Mutations in a nanobody designed against a Spongiibacter DUF1993 protein

The target is a DUF1993 domain-containing protein from Spongiibacter.

Target sequence: MAISLYDASVGTYLQLITSTLSVLDKARVFCEENGRSVESLLDDALCDDMFPLSFQLRSVVHHSLGCIKGLEKGLFTPPTPETLTFDELYQRIVDAKTTLEAVEPQSVNGLADNPMMFKMTGVELPFTAENFVMSFSLPNFYFHTSMVYALLRKAGVPIGKVDFLGPMKMG

Starting nanobody, numbered sequentially along the chain: DVQLQESGGGLVQAGGSLRLSCAASGSIQRFMIMGWWRQAPGKEREFVARILLHTEIKLADSVKGRFTISIDSAENTLALQMNRLKPEDTAVYYCFAYEDLEYWGQGTQVTVSS

Modelled complex:
Amino acid sequence: MAISLYDASVGTYLQLITSTLSVLDKARVFCEENGRSVESLLDDALCDDMFPLSFQLRSVVHHSLGCIKGLEKGLFTPPTPETLTFDELYQRIVDAKTTLEAVEPQSVNGLADNPMMFKMTGVELPFTAENFVMSFSLPNFYFHTSMVYALLRKAGVPIGKVDFLGPMKMG
Amino acid sequence: DVQLQESGGGLVQAGGSLRLSCAASGSIQRFMIMGWWRQAPGKEREFVARILLHTEIKLADSVKGRFTISIDSAENTLALQMNRLKPEDTAVYYCFAYEDLEYWGQGTQVTVSS
Repeated sequence: MAISLYDASVGTYLQLITSTLSVLDKARVFCEENGRSVESLLDDALCDDMFPLSFQLRSVVHHSLGCIKGLEKGLFTPPTPETLTFDELYQRIVDAKTTLEAVEPQSVNGLADNPMMFKMTGVELPFTAENFVMSFSLPNFYFHTSMVYALLRKAGVPIGKVDFLGPMKMG
Repeated sequence: DVQLQESGGGLVQAGGSLRLSCAASGSIQRFMIMGWWRQAPGKEREFVARILLHTEIKLADSVKGRFTISIDSAENTLALQMNRLKPEDTAVYYCFAYEDLEYWGQGTQVTVSS
């Protein structure tokens, strides 16, 4: 039984975006209970040379909704720098979830063999849409959602593996 | 918080060699792409060489056979060995790196006298 490009991408993105919102809700409660601002979490990083939580959260959207929008255009580019509050970051993930929920399966499945270019200053890396999803976007998406979980767990937020996995598709 | 610092530039006679080095403030293993670009006075910045995933090398046609790009894991640096230099190679050479964002060094001047 083969999985469709839509199920592999949008299906995966929605599962972990939903769990990301859940762990962020728990982070807000944790901060309220400990008399600290949720903004204080945004600069947390695992190591000095790794991106902070704020960028990890932006990257969750960039490698999910950003991927789907890129497939439609045949073009994916790196994100630009920007500074957002916790509430702005949260809302972007909510908006990404809503947008992904409205995506029609055939609009993605029909793009599987289409060309997809990852383009940055002076560098162009060609893919098919399905190779981009499977070998670039999904690995990055899993990396960044895992970093969000890890940084929040390290900060003391009372979360575990169940919170990360979210709604599994049993069947 | 990533910083790239170039070194090794200078004045050299045509036919000579220089070795440029680019030091990164964090682990070089984080970068999917690293490379060198250059900008001559009055011209746009142009591609020189890059390494993809620390293995896949691409060089500009104008430098093939003369320049070699490499990563020195022990020194945590990217290097550009430039041989048989020509006056046309005179430029400011910039280190470039990519991990989710693009990073550029401040540049190092290379001047090749005829």

Every structure and binding outcome here is a computational prediction, and none comes from a laboratory measurement.

1. What does S27L+F96L do, given that the nanobody's S27 in CDR1 hydrogen-bonds through its backbone to target D49, and its F96 in CDR3 rests against target M120? The modelled interface improves, and this variant becomes the incumbent, the design on which further mutations are made. L27 keeps the backbone bond, L96 still meets M120, and nanobody D100 gains a hydrogen bond to target H144. Leucine may fit beside the methionine more easily than a rigid ring does, but this pair alone cannot tell us which mutation matters.

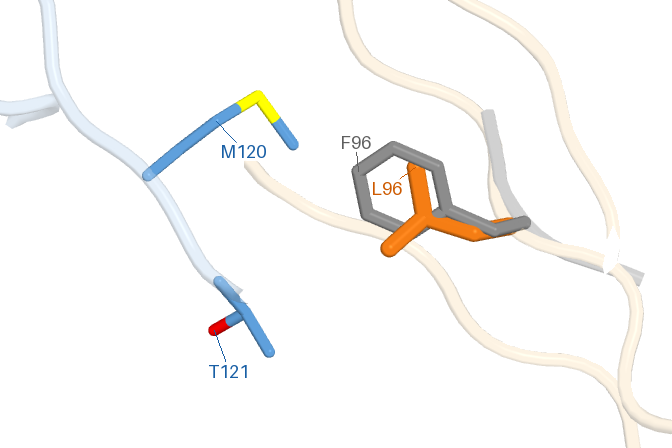
F96L is shown with target M120 and T121, with the old side chain in gray, the new one in orange and target residues in blue. These views use one predicted model apiece and draw its polar contacts as dashes; the text goes by what most predictions agree on, which may be fewer bonds.

2. Nanobody D100 now touches target F51 and F55 and hydrogen-bonds to H144, so what follows when D100E lengthens it by one carbon? The mutation is predicted to be advantageous and is carried forward. E100 keeps those interactions, settles against target H63 and H144, and adds a hydrogen bond to H63. The extra reach probably lets the carboxylate engage both histidines while the nonpolar stem lies along the phenylalanines.

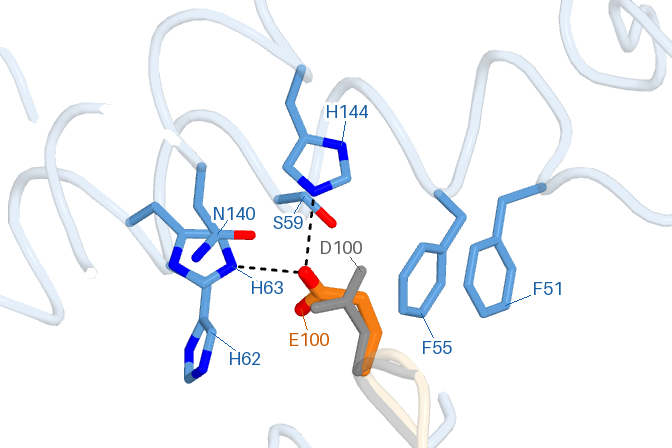
D100E is shown among target residues including F51, F55, H63 and H144.

3. How does L27N+Y98N fare, where nanobody L27 holds the backbone bond to target D49 and Y98 lies against target P78, F118 and M120? It underperforms in silico, and the incumbent stays. N27 preserves the bond, but N98 retains only M120. Other contacts shift too: nanobody M32 trades target F136 for M120, L96 leaves M120, and nanobody R50 gains a hydrogen bond to the backbone of target G122. Taking an aromatic ring out of a hydrophobic patch is a plausible cause, although neither mutation is tested alone.

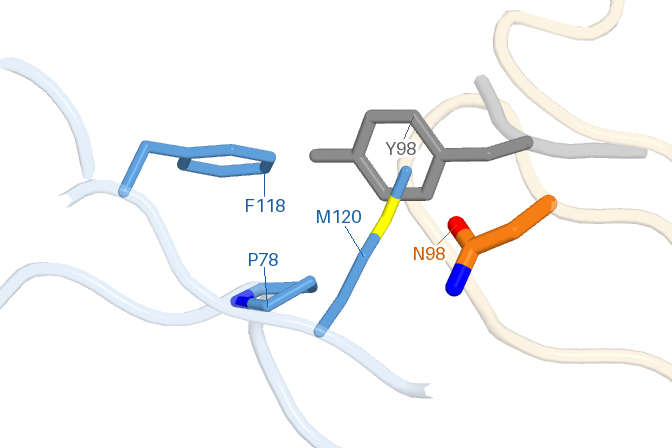
Y98N is shown with target P78, F118 and M120.

4. What if E100N puts a shorter, neutral amide in place of the glutamate that hydrogen-bonds to target H63 and H144? This is expected to hurt, so E100 remains. N100 still touches target F51 and F55 and bonds to H144, but it loses the H63 bond and no longer nestles against either histidine. Its contacts resemble those of the equally short aspartate, which suggests that reach matters here, whatever charge may add.

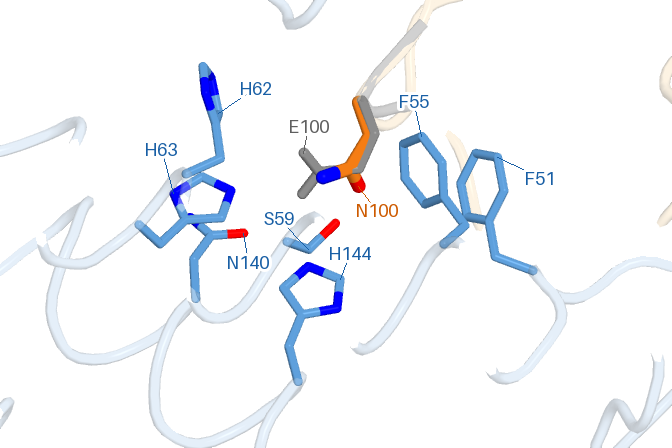
E100N is shown with target residues including F51, F55, H63 and H144.

5. Nanobody L101 sits against target F51, F55 and P79; what comes of moving its branch point with L101I? The mutation is predicted to be tolerated, with no clear gain, and the incumbent keeps leucine. I101 contacts both phenylalanines but not P79. Either aliphatic side chain seems to suit this hydrophobic surface, and the proline contact appears dispensable.

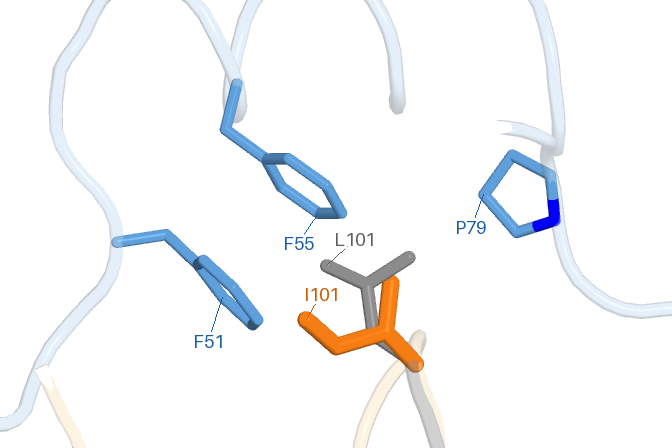
L101I is shown beside target F51, F55 and P79.

6. What happens when E99D shortens the nanobody glutamate that leans on target F51? By the model, the variant is more likely to bind, and it becomes the incumbent. D99 only grazes F51 and gains no new partner, so the contacts do not explain the result. Aspartate might favor a useful CDR3 conformation, but that is conjecture.

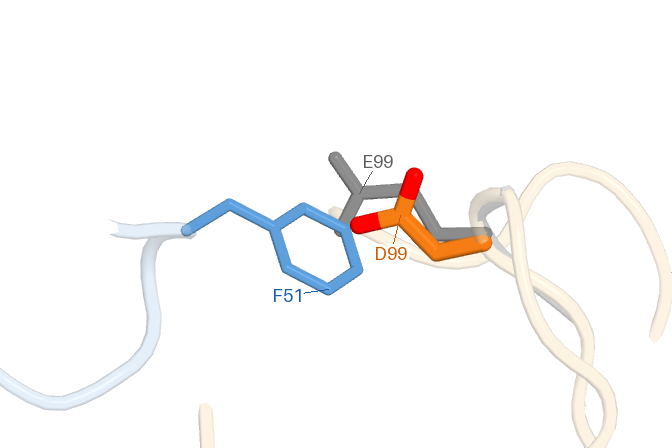
E99D is shown next to target F51.

7. With nanobody D99 hardly reaching target F51, what does the large indole of D99W bring? The modelled interface deteriorates, and D99 is retained. W99 lies against target M50 and F51, and nanobody R30 gains contact with target D49. Both glutamate and tryptophan make more contact here than aspartate and both fare worse, so this position may matter more for the shape of the loop than for covering the target.

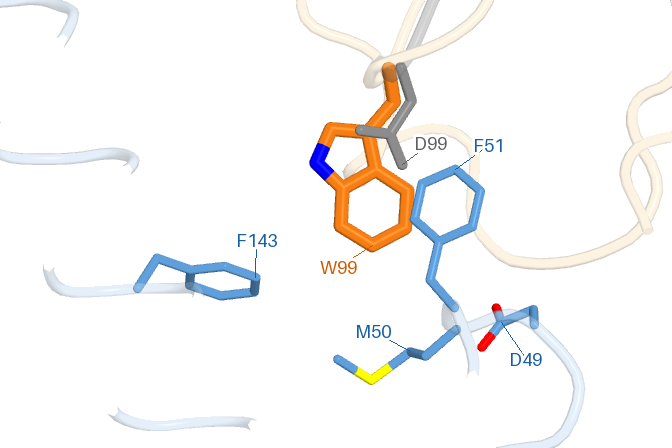
D99W is shown with target D49, M50, F51 and F143.

8. What is the effect of L96F, which restores the starting phenylalanine where nanobody L96 touches target M120? The reversal is predicted to be damaging, and leucine stays. F96 also meets M120, and nanobody L101 picks up target F51, a contact that comes and goes among these variants. No lost contact accounts for the result, though leucine may simply fit the space better. Because position 96 changes alone here, the comparison supports a contribution from F96L in the first variant.

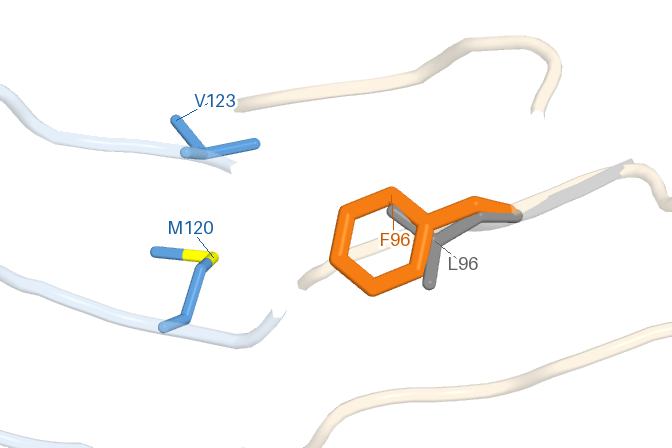
L96F is shown with target M120 and V123.

9. Nanobody G26 in CDR1 only brushes target D49, so how does the design respond to G26Y? It is far less likely to bind, by the model, and the incumbent stands. Y26 presses against target D48 and D49, but the backbone bond from nanobody L27 to D49 disappears. CDR3 contacts also shift, with E100 fitting less closely against target H63 and L101 leaving target P79. Glycine's small size or backbone freedom probably allows CDR1 an approach that tyrosine prevents.

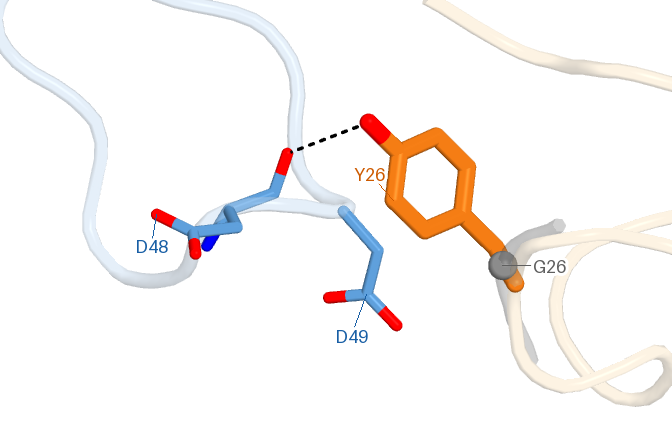
G26Y is shown beside target D48 and D49.

10. What should we expect from L27K+L52W, which alters both the nanobody residue whose backbone bonds to target D49 and the CDR2 leucine that touches target L125? The variant underperforms the incumbent in silico, and neither mutation is kept. K27 maintains the backbone bond, with no salt bridge to D49 evident. W52 contacts target L125 and F136, while nanobody M32 loses target F118 and L101 loses target P79. The bulky indole may disturb the neighboring fit, but its effect cannot be separated from the lysine's.

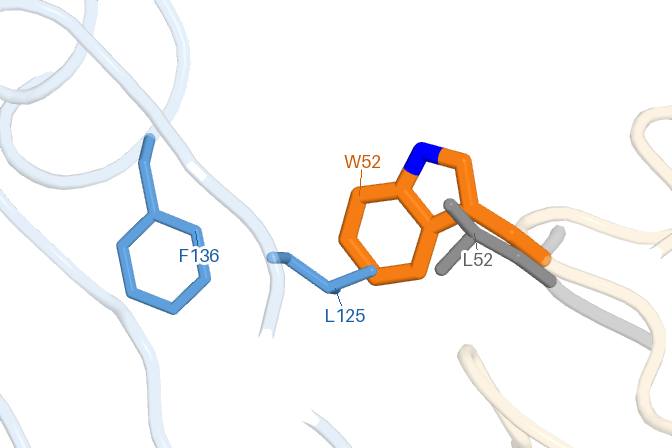
L52W is shown with target L125 and F136.

11. How does L27V play out, placing a smaller, beta-branched side chain on the nanobody residue that hydrogen-bonds to target D49? The modelled interface is about as good as before, and L27 stays in the incumbent. V27 makes the same backbone bond, as do serine, leucine, asparagine and lysine. A main-chain interaction presumably leaves some freedom in the choice of side chain.

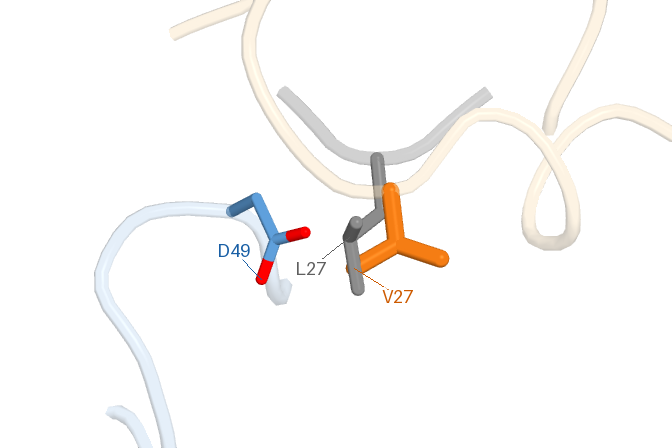
L27V is shown next to target D49.

12. Where nanobody L52 meets target L125, what does the unbranched side chain of L52M do? It is expected to hurt and is not adopted. M52 still touches L125, and nanobody L101 regains target F51, so the contacts offer no clear explanation. Leucine's compact shape may suit this spot better than flexible methionine or, perhaps, the larger tryptophan.

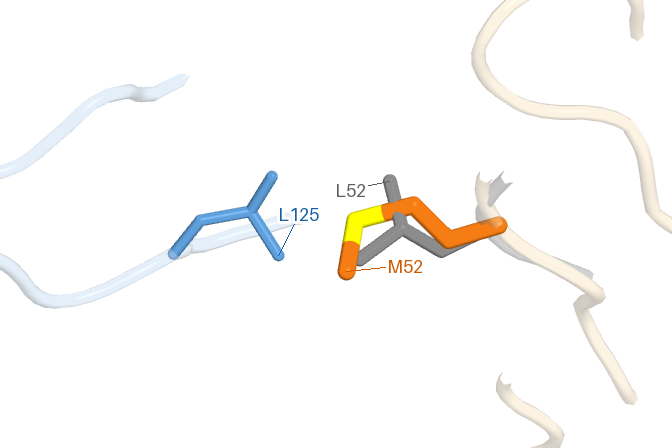
L52M is shown beside target L125.

13. Nanobody E102 rests against target M120 and T121 and hydrogen-bonds to both the backbone and side chain of T121; what becomes of the design with E102Y? It performs about the same in silico, and the incumbent keeps glutamate. Y102 touches both residues and bonds to the threonine side chain, but the backbone bond is gone. A negative charge therefore seems unnecessary here, and the ring's broader surface may make up for the missing bond.

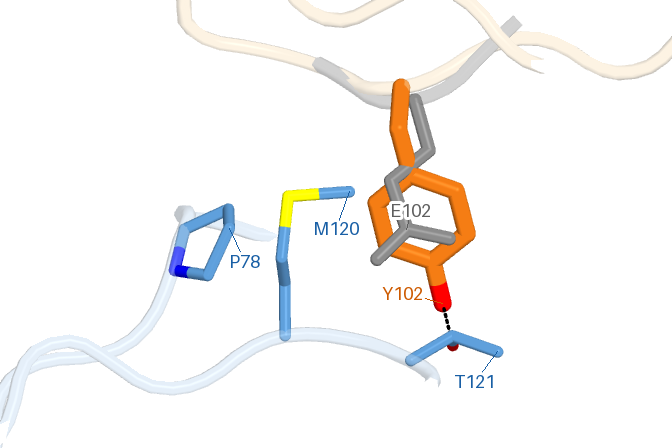
E102Y is shown with target P78, M120 and T121.

14. What does Y98R do at the nanobody position that contacts target P78, F118 and M120? It is predicted to be severely damaging, and tyrosine is retained. The nanobody can no longer be placed reliably on the target, so there are no new contacts to interpret. A flexible, charged arginine is probably a poor substitute for an aromatic ring on this nonpolar patch.

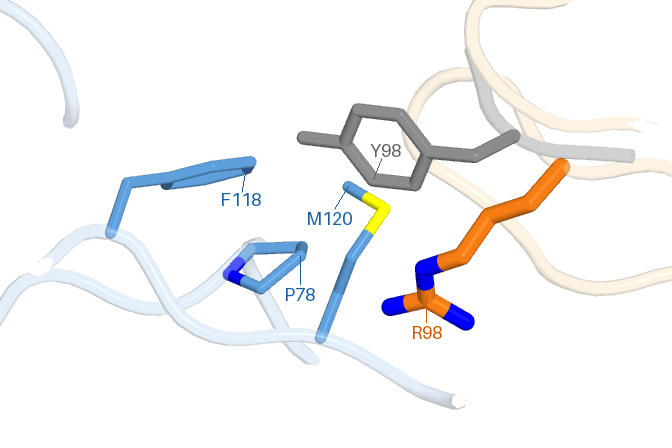
Y98R is shown with target P78, F118 and M120.

15. How does G26M+Y98W compare, given that nanobody G26 skims target D49 and Y98 covers target P78, F118 and M120? The modelled interface deteriorates sharply, leaving the incumbent in place. W98 keeps the tyrosine's partners and M26 contacts D49, but nanobody L27 loses its backbone bond to D49, and M32 separates from target F118 and F136. The same bond vanishes with G26Y, which casts suspicion on replacing the glycine, although crowding by tryptophan could also contribute.

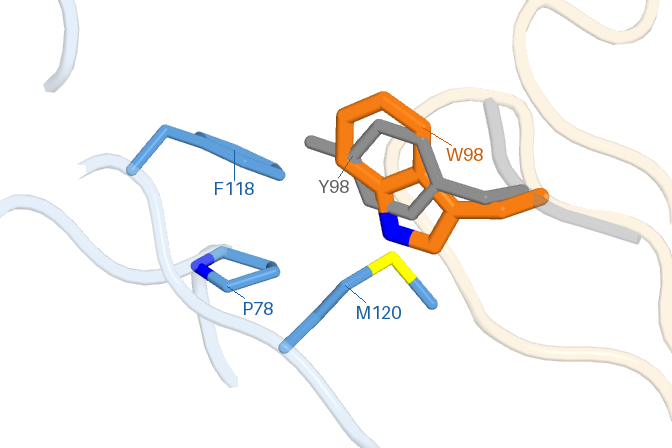
Y98W is shown with target P78, F118 and M120.

16. What follows when Y98F removes the hydroxyl from the nanobody ring that lies against target P78, F118 and M120? The mutation is predicted to be tolerated, with no clear advantage, so Y98 stays. F98 meets the same residues, while nanobody L101 exchanges target P79 for F51. The ring, more than its hydroxyl, appears to be what this patch requires.

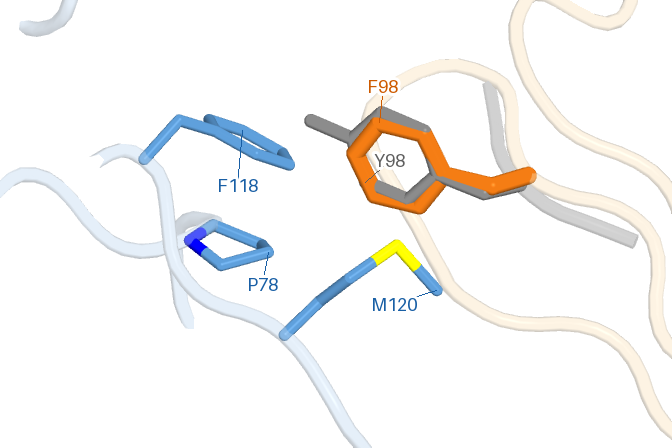
Y98F is shown with target P78, F118 and M120.

The best design overall carries S27L+F96L+E99D+D100E. It outperforms the starting nanobody in silico by a wide margin, and its interface is predicted with confidence.

Final sequence: DVQLQESGGGLVQAGGSLRLSCAASGLIQRFMIMGWWRQAPGKEREFVARILLHTEIKLADSVKGRFTISIDSAENTLALQMNRLKPEDTAVYYCLAYDELEYWGQGTQVTVSS

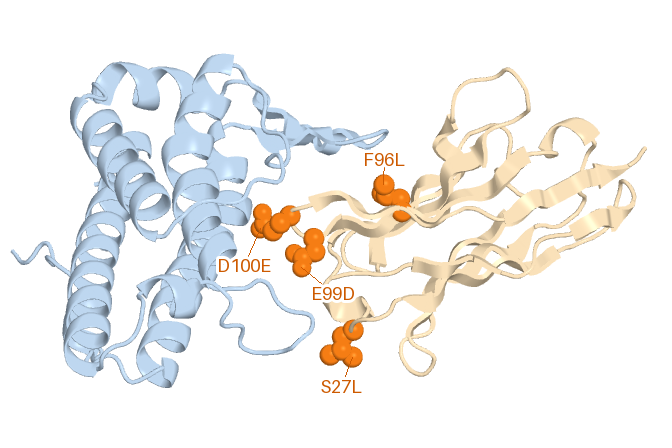
The whole final complex is shown with the target in pale blue, the nanobody in pale orange and the side chains that differ from the start as orange spheres.

What, then, does this target want from a binder? The predictions favor an interface centered on CDR3. Nanobody position 100 does best with glutamate, long enough to lie along target F51 and F55 and hydrogen-bond to H63 and H144. Position 98 calls for tyrosine or phenylalanine against target P78, F118 and M120. Leucine is favored at 96, beside target M120, and at 52 in CDR2, beside target L125. Aspartate is preferred at 99 despite making little contact, and glycine at 26 appears to preserve the backbone bond from position 27 to target D49.

There is more latitude elsewhere in the nanobody, where the model accepts leucine or valine at 27, leucine or isoleucine at 101, and glutamate or tyrosine at 102. Nanobody R30 bonds to the backbone of target D49, M32 meets target F118 and F136, and I33, W37 and W104 line the target's T121 to V123 stretch, but their preferences are untested.

The predictions argue against replacing nanobody G26, giving up the aromatic ring at 98, shortening the side chain at 100, or introducing methionine at 52, phenylalanine at 96 or tryptophan at 99. They also caution against adding bulk merely to add contact, since the larger side chains tried at 26 and 99 touch more of the target, yet those variants are predicted to bind less well.